User: What are the target and the starting design, and how do they fit together?

The target is a DUF4224 domain-containing protein, possibly just one domain of it: MNFTITEAEVIRLTGYSRQQLRRLRQGFAQNKGGKEYVADPVLRQGIDWQRYGRAVLYNDCVIGLLMIRKDGA

The starting design is an antibody Fv: VH: QVQLVQSGAEVKKPGSSVKVSCKASGDNFNSYFISWVRQAPGQGLEWMGGILAYRDPTNYAPKFQDTVTITADKSTNTVYMEMRSLRSEDTAVYYCASILLTATSELRLDPWGQGTLVTVSS VL: QSALTQPASVSGSPGQSITISCTGTSSDVGKLKYVSWYQQHPGKAPKLMIFDVSNRASGVSNRFSGSKSGNTASLTISGLQVEDEADYYCSSIRRRGLKIVFGGGTKLTVL

Co-folded model of the target and the binder:
Amino acid sequence: MNFTITEAEVIRLTGYSRQQLRRLRQGFAQNKGGKEYVADPVLRQGIDWQRYGRAVLYNDCVIGLLMIRKDGA
Amino acid sequence: QVQLVQSGAEVKKPGSSVKVSCKASGDNFNSYFISWVRQAPGQGLEWMGGILAYRDPTNYAPKFQDTVTITADKSTNTVYMEMRSLRSEDTAVYYCASILLTATSELRLDPWGQGTLVTVSS
Amino acid sequence: QSALTQPASVSGSPGQSITISCTGTSSDVGKLKYVSWYQQHPGKAPKLMIFDVSNRASGVSNRFSGSKSGNTASLTISGLQVEDEADYYCSSIRRRGLKIVFGGGTKLTVL
Repeated sequence: MNFTITEAEVIRLTGYSRQQLRRLRQGFAQNKGGKEYVADPVLRQGIDWQRYGRAVLYNDCVIGLLMIRKDGA
Repeated sequence: QVQLVQSGAEVKKPGSSVKVSCKASGDNFNSYFISWVRQAPGQGLEWMGGILAYRDPTNYAPKFQDTVTITADKSTNTVYMEMRSLRSEDTAVYYCASILLTATSELRLDPWGQGTLVTVSS
Repeated sequence: QSALTQPASVSGSPGQSITISCTGTSSDVGKLKYVSWYQQHPGKAPKLMIFDVSNRASGVSNRFSGSKSGNTASLTISGLQVEDEADYYCSSIRRRGLKIVFGGGTKLTVL
């Protein structure tokens, strides 16, 4: 349970935006053209990330996970 | 520091498959991206693909993505590369090599396994 | 086809300096990022010599140095020794996707 990596550092190392990371943590729902699009969270609270007050910290294993996923098929 | 030890040499017939293992010793298996690199006799290094043990994401070079499957077994700290539908041109030494992926890590393949010779012949 | 271009061979005499080039392409796939250099003696696994363009790996002689200008990386070996005779490969790693590309390799002959 080592949540030692700041969100700024994750953004710097992986190229994800803050909004993209929030969606990976929380999921999202969106209506477009009359159809609902829903994405479940990809990152698991208490495992991949944790909230400490106003800050979100990440497990450092998430760095590689996000690098691969950004270009994955 | 991690060490990578690979399974022994294999002799295969065309059309068969092979599964080569790469056992990682040391801590932090989840932080390693284990890549597979092949080298045909007298030829250069060719990246095939890799896997991160953390949640098992993979990426493959396009040439290999239909014939190669890379998997990880966390209980044994072992990564496997399986190549299907072998042809004689798949005769090569197959290396595993690792990248440590942390916030402070530097992107490089170090260390390398000792290599596994796979010979495909009739 | 390799996206990174290296000369097929380079030669030098003991005590001289030689340079091996590694040129990427302007395409996204061929751009040089996180450049490394590997030495390979016959029958052996590749050994990391230089990473991140210019950083020597642990235990590597300061005779080995790396640099980059534009889309060409260079490995320079000074004070050339007979044991430096080997194949040398450059690599580039695209951080996004962790995709790896090798150059075609350069045979260094020491005469």

Reply: The structures are computed, and each statement about binding is a prediction drawn from a modeled interface, not a measurement. Binder residues carry H: or L: for the heavy or light chain, target residues have no prefix, and numbering runs sequentially along each chain.

The Fv sits mainly on a helical stretch of the target. H:F33, H:L52, H:P57, H:L101 and L:L98 cover a nonpolar patch formed by G64, L65, M67 and I68. On one side, H:Y54 and H:R55 reach the loop residue D48. On the other, the light chain's third binding loop meets L13, M67, K70 and D71.

User: What does the swap H:R55E do?

Reply: Predicted binding is about the same. Arginine forms a salt bridge with D48, hydrogen-bonds to the V42 backbone and touches L65, but lies against the similarly charged R44. Glutamate trades all this for a salt bridge with R44, so gains and losses may cancel. The start remains the working design.

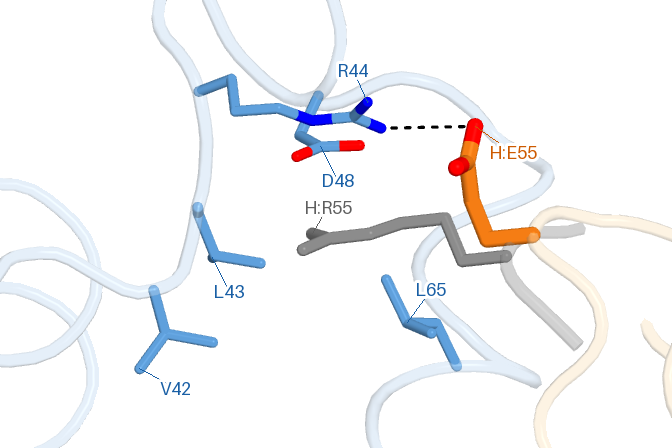
H:R55E beside V42, R44, D48 and L65, with the old side chain gray, the new one orange and target residues blue. The close-ups each come from a single predicted structure, whose polar contacts are dashed; the text goes by what most predictions agree on, which may be fewer bonds.

User: And H:Y54R, next door?

Reply: That is expected to be a much weaker binder. Tyrosine hydrogen-bonds to D48 while resting against C61 and L65, whereas arginine finds no lasting partner. H:R55 also loses its bond to V42. New contacts from H:A103 to I5 and D60 apparently cannot compensate, and tyrosine stays.

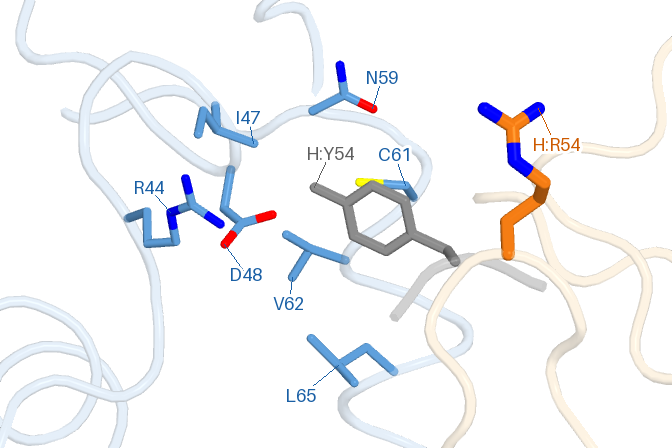
H:Y54R with R44, D48, C61 and L65.

User: How does H:S31N fare?

Reply: The prediction hardly moves. Serine only grazes C61, and asparagine merely brushes D60 and C61. Neither makes a substantial contact, and the swap is not kept.

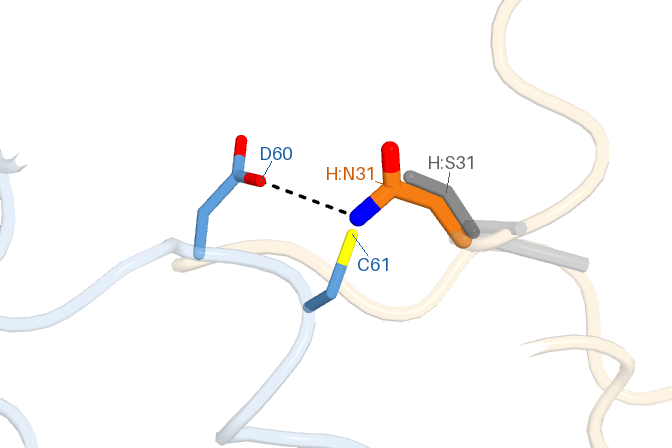
H:S31N with D60 and C61.

User: What about H:L101V, in the third heavy loop?

Reply: It is predicted to bind more tightly. Leucine lies against G64, while valine touches both G64 and M67, and H:A103 gains a backbone hydrogen bond to D60. The shorter side chain may let the loop settle closer to the helix. This becomes the working design.

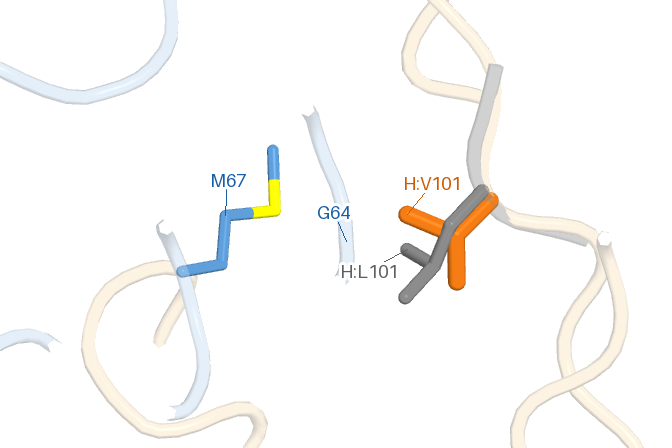
H:L101V with G64 and M67.

User: What happens with H:S31L?

Reply: Predicted binding is stronger. Where serine only skims C61, leucine nestles against both D60 and C61. Asparagine is similar in size and makes no difference, so the nonpolar surface is probably what helps. The working design now carries H:L101V/H:S31L.

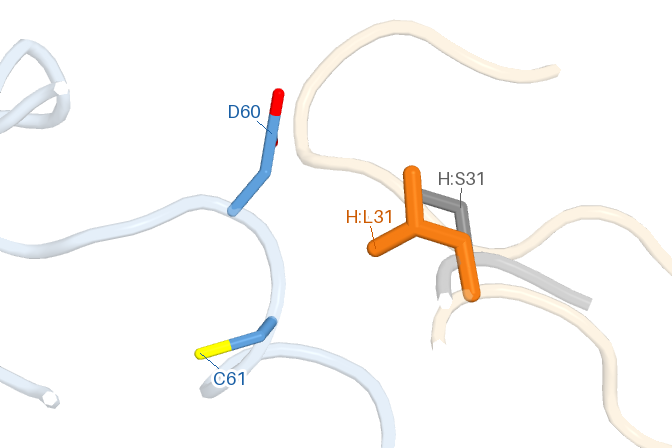
H:S31L with D60 and C61.

User: Does H:P57L change anything?

Reply: Predicted binding is essentially unchanged. Leucine covers L65 and I68 just as proline does, with no new partner, so proline stays.

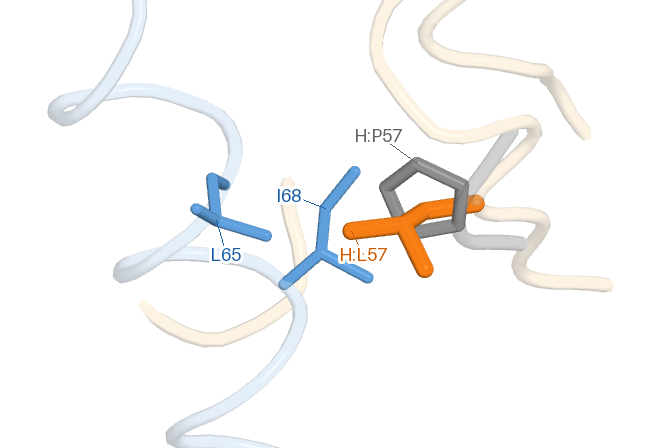
H:P57L with L65 and I68.

User: And H:P57G?

Reply: This too is predicted to bind about as well. Glycine gives up L65 and keeps only a faint touch on I68, and H:L52 loses its I68 contact. That these losses cost so little suggests this side chain contributes little. The working design is unchanged.

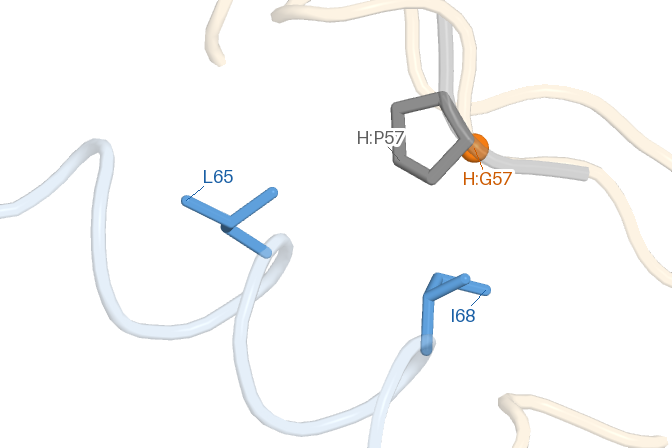
H:P57G with L65 and I68.

User: What comes of H:A103I?

Reply: It is predicted to bind more weakly. Alanine touches I5 and hydrogen-bonds to D60 through its backbone. Isoleucine reaches I5, E9 and L13, but that bond disappears, as does the contact between H:T102 and D60. The bulk probably lifts the loop away from D60, so alanine is retained.

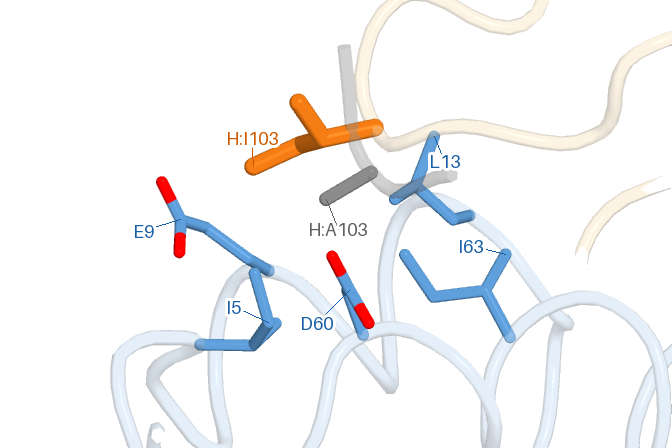
H:A103I with I5, E9, L13 and D60.

User: How about H:A103M?

Reply: Predicted binding is far weaker. Methionine keeps only the I5 contact, and both the backbone bond and H:T102's contact with D60 vanish. Farther off, H:N59 loses a hydrogen bond to D71 and L:K99 a salt bridge to it, hinting that the whole Fv shifts. The swap is dropped.

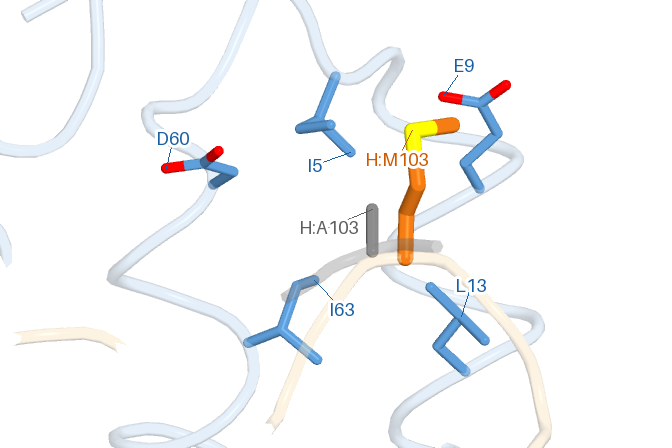
H:A103M with I5, D60 and I63.

User: On the light chain, what does L:R96I do?

Reply: The result is expected to be a stronger binder. In the working design, arginine lies along K70 and D71. Isoleucine keeps both and adds T14, while L:R94 gains a salt bridge to D71 and H:A103 reaches I63, though H:L52 lets go of I68. A neutral, branched side chain may suit a spot beside the positive K70, leaving D71 to a neighbor. The working design becomes H:L101V/H:S31L/L:R96I.

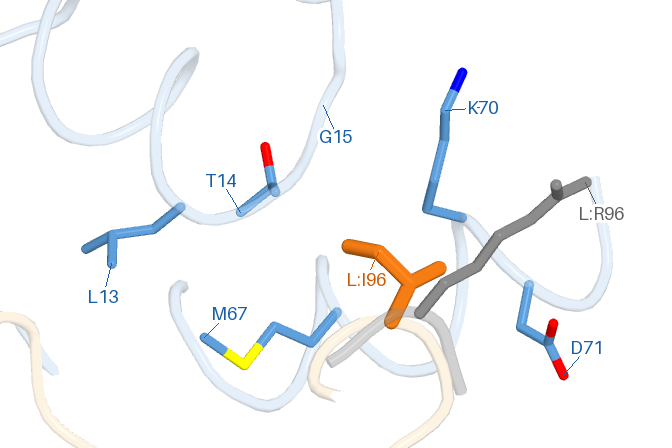
L:R96I with T14, K70 and D71.

User: What is the effect of H:L31P?

Reply: It is predicted to bind much more weakly. Proline retains leucine's contact with C61 but not with D60, while H:Y54 comes off L65 and H:A103 off I63. Its rigid ring may distort the loop and disturb the surrounding fit. Leucine stays.

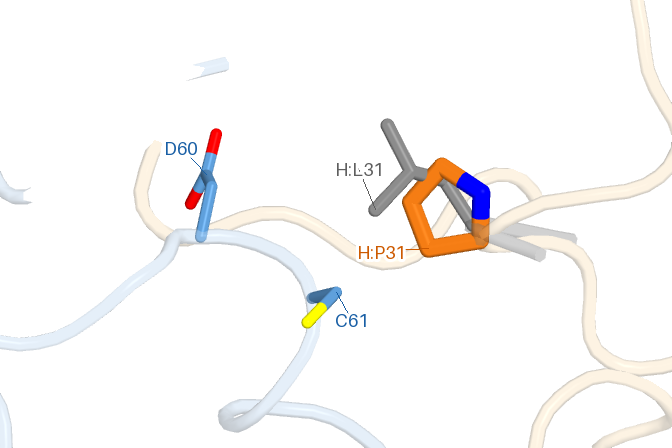
H:L31P with D60 and C61.

User: And H:A103L?

Reply: This is expected to be a far weaker binder. Leucine keeps I5 but loses I63 and the backbone bond to D60, and H:T102 also leaves D60. Added contacts from H:L52 to I68 and H:Y54 to V62 do not make up for it. All three larger residues break the same D60 contacts, which argues for keeping the small alanine.

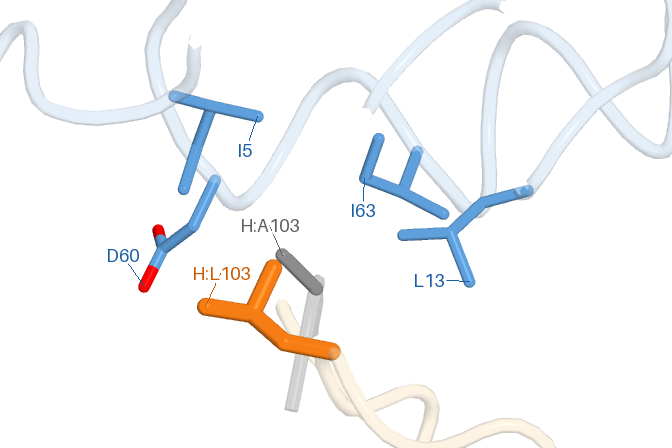
H:A103L with I5, D60 and I63.

User: How does H:Y54W turn out?

Reply: Predicted binding is weaker. Tryptophan only brushes R44, giving up tyrosine's hydrogen bond to D48 and its fit against C61 and L65. Being aromatic seems insufficient, and the site probably needs tyrosine's shape and hydroxyl, so tyrosine remains.

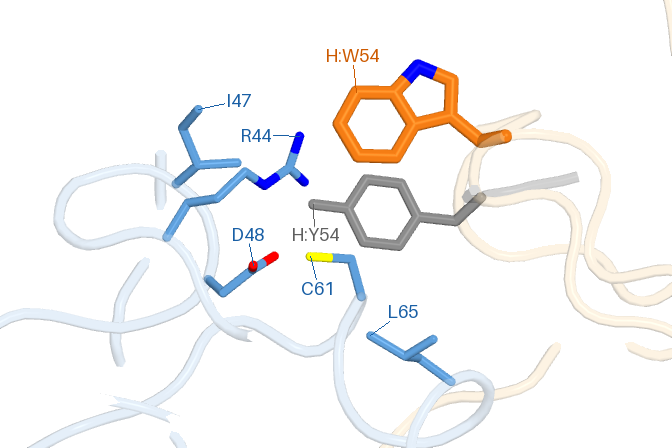
H:Y54W with R44, D48, C61 and L65.

User: What about L:G97N?

Reply: The variant is predicted to bind more weakly. Asparagine preserves glycine's backbone hydrogen bond with M67 and adds a bond to the R69 backbone, and H:V101 picks up M67. However, H:N59 and L:R94 lose their links to D71, and L:R95 its bond to L13. Glycine may permit a loop shape that positions these residues, and it is kept.

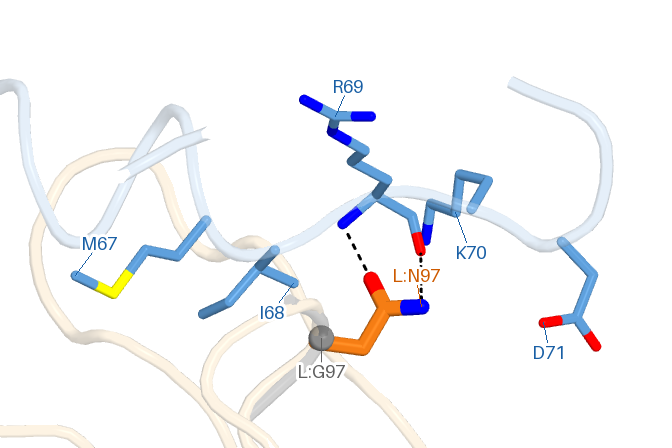
L:G97N with M67, R69 and D71.

User: What does H:T102E do?

Reply: Predicted binding is much weaker. Threonine rests against D60, whereas glutamate puts a negative charge beside that acid. Repulsion likely displaces the loop, since H:V101 loses I63 and H:A103 loses both I5 and I63. Threonine stays.

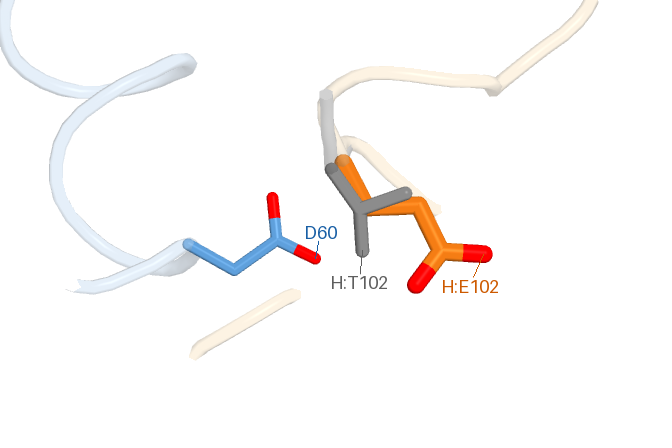
H:T102E with D60.

User: And H:R55N?

Reply: It is expected to be a weaker binder. Asparagine hydrogen-bonds to R44 but gives up D48, V42 and L65, and H:V101 and H:A103 both leave I63. Glutamate, tried on the starting design, swaps one salt bridge for another, so having some charge pair here may be what counts. Arginine is retained.

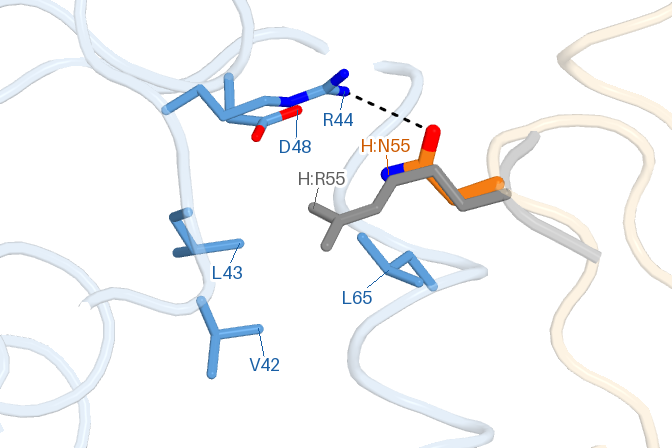
H:R55N with V42, R44, D48 and L65.

User: How does L:R95I fare?

Reply: This one is predicted to bind more weakly. Arginine touches L13 and M67 and hydrogen-bonds to the L13 backbone, while isoleucine holds only M67. L:I96 also loses T14 and H:A103 loses I63, though H:L52 regains I68. Arginine's reach and hydrogen bonding appear to matter, so it stays.

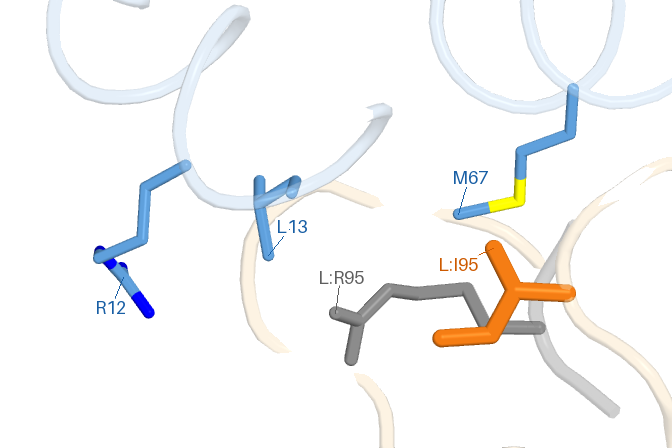
L:R95I with L13 and M67.

User: What happens with H:L31D?

Reply: Predicted binding is weaker. Aspartate makes no persistent contact in place of leucine's with D60 and C61, and H:V101 and H:A103 both lose I63. A short acid is probably a poor neighbor for D60, and the swap is not kept.

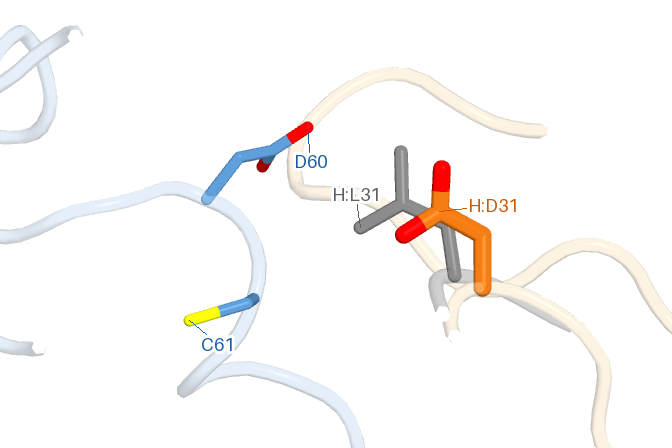
H:L31D with D60 and C61.

User: Which design is best overall, and what does this target want?

Reply: The best is H:L101V/H:S31L/L:R96I. It is predicted to bind far more tightly than the start, and its interface is modeled with confidence.

Its sequence is: VH: QVQLVQSGAEVKKPGSSVKVSCKASGDNFNLYFISWVRQAPGQGLEWMGGILAYRDPTNYAPKFQDTVTITADKSTNTVYMEMRSLRSEDTAVYYCASILVTATSELRLDPWGQGTLVTVSS VL: QSALTQPASVSGSPGQSITISCTGTSSDVGKLKYVSWYQQHPGKAPKLMIFDVSNRASGVSNRFSGSKSGNTASLTISGLQVEDEADYYCSSIRRIGLKIVFGGGTKLTVL

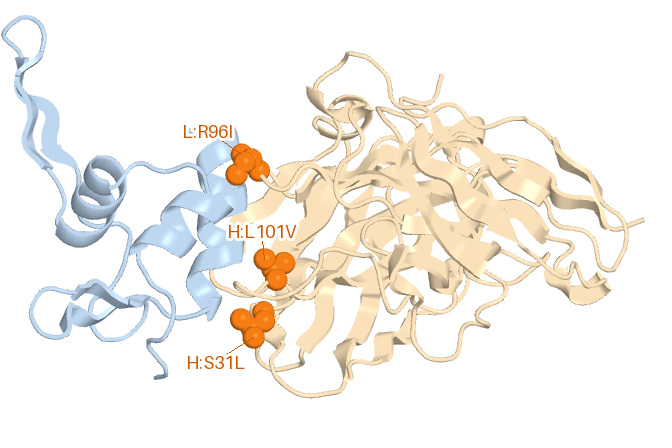
The whole final complex, with the target pale blue, the binder pale orange and the side chains that differ from the start as orange spheres.

The predictions favor a close nonpolar fit along the helix: leucine at H:31 over D60 and C61, a compact valine at H:101 against I63 and G64, and a small alanine at H:103 with its backbone bonded to D60. Isoleucine suits L:96, beside T14 and K70. H:F33, H:L52 and L:L98 also cover the nonpolar patch but go untested, while H:57 tolerates both leucine and glycine.

Around that core, they favor specific polar anchors: tyrosine at H:54 for D48, a salt-bridging residue at H:55, and arginine at L:95 for the L13 backbone. Glycine at L:97 appears to help preserve the D71 contacts, which come from H:N59, L:R94 and L:K99.

They disfavor acids near D60 at H:31 and H:102, proline at H:31, bulk at H:103, and arginine or tryptophan at H:54. A new contact is a poor bargain in these models when it costs the neighboring anchors.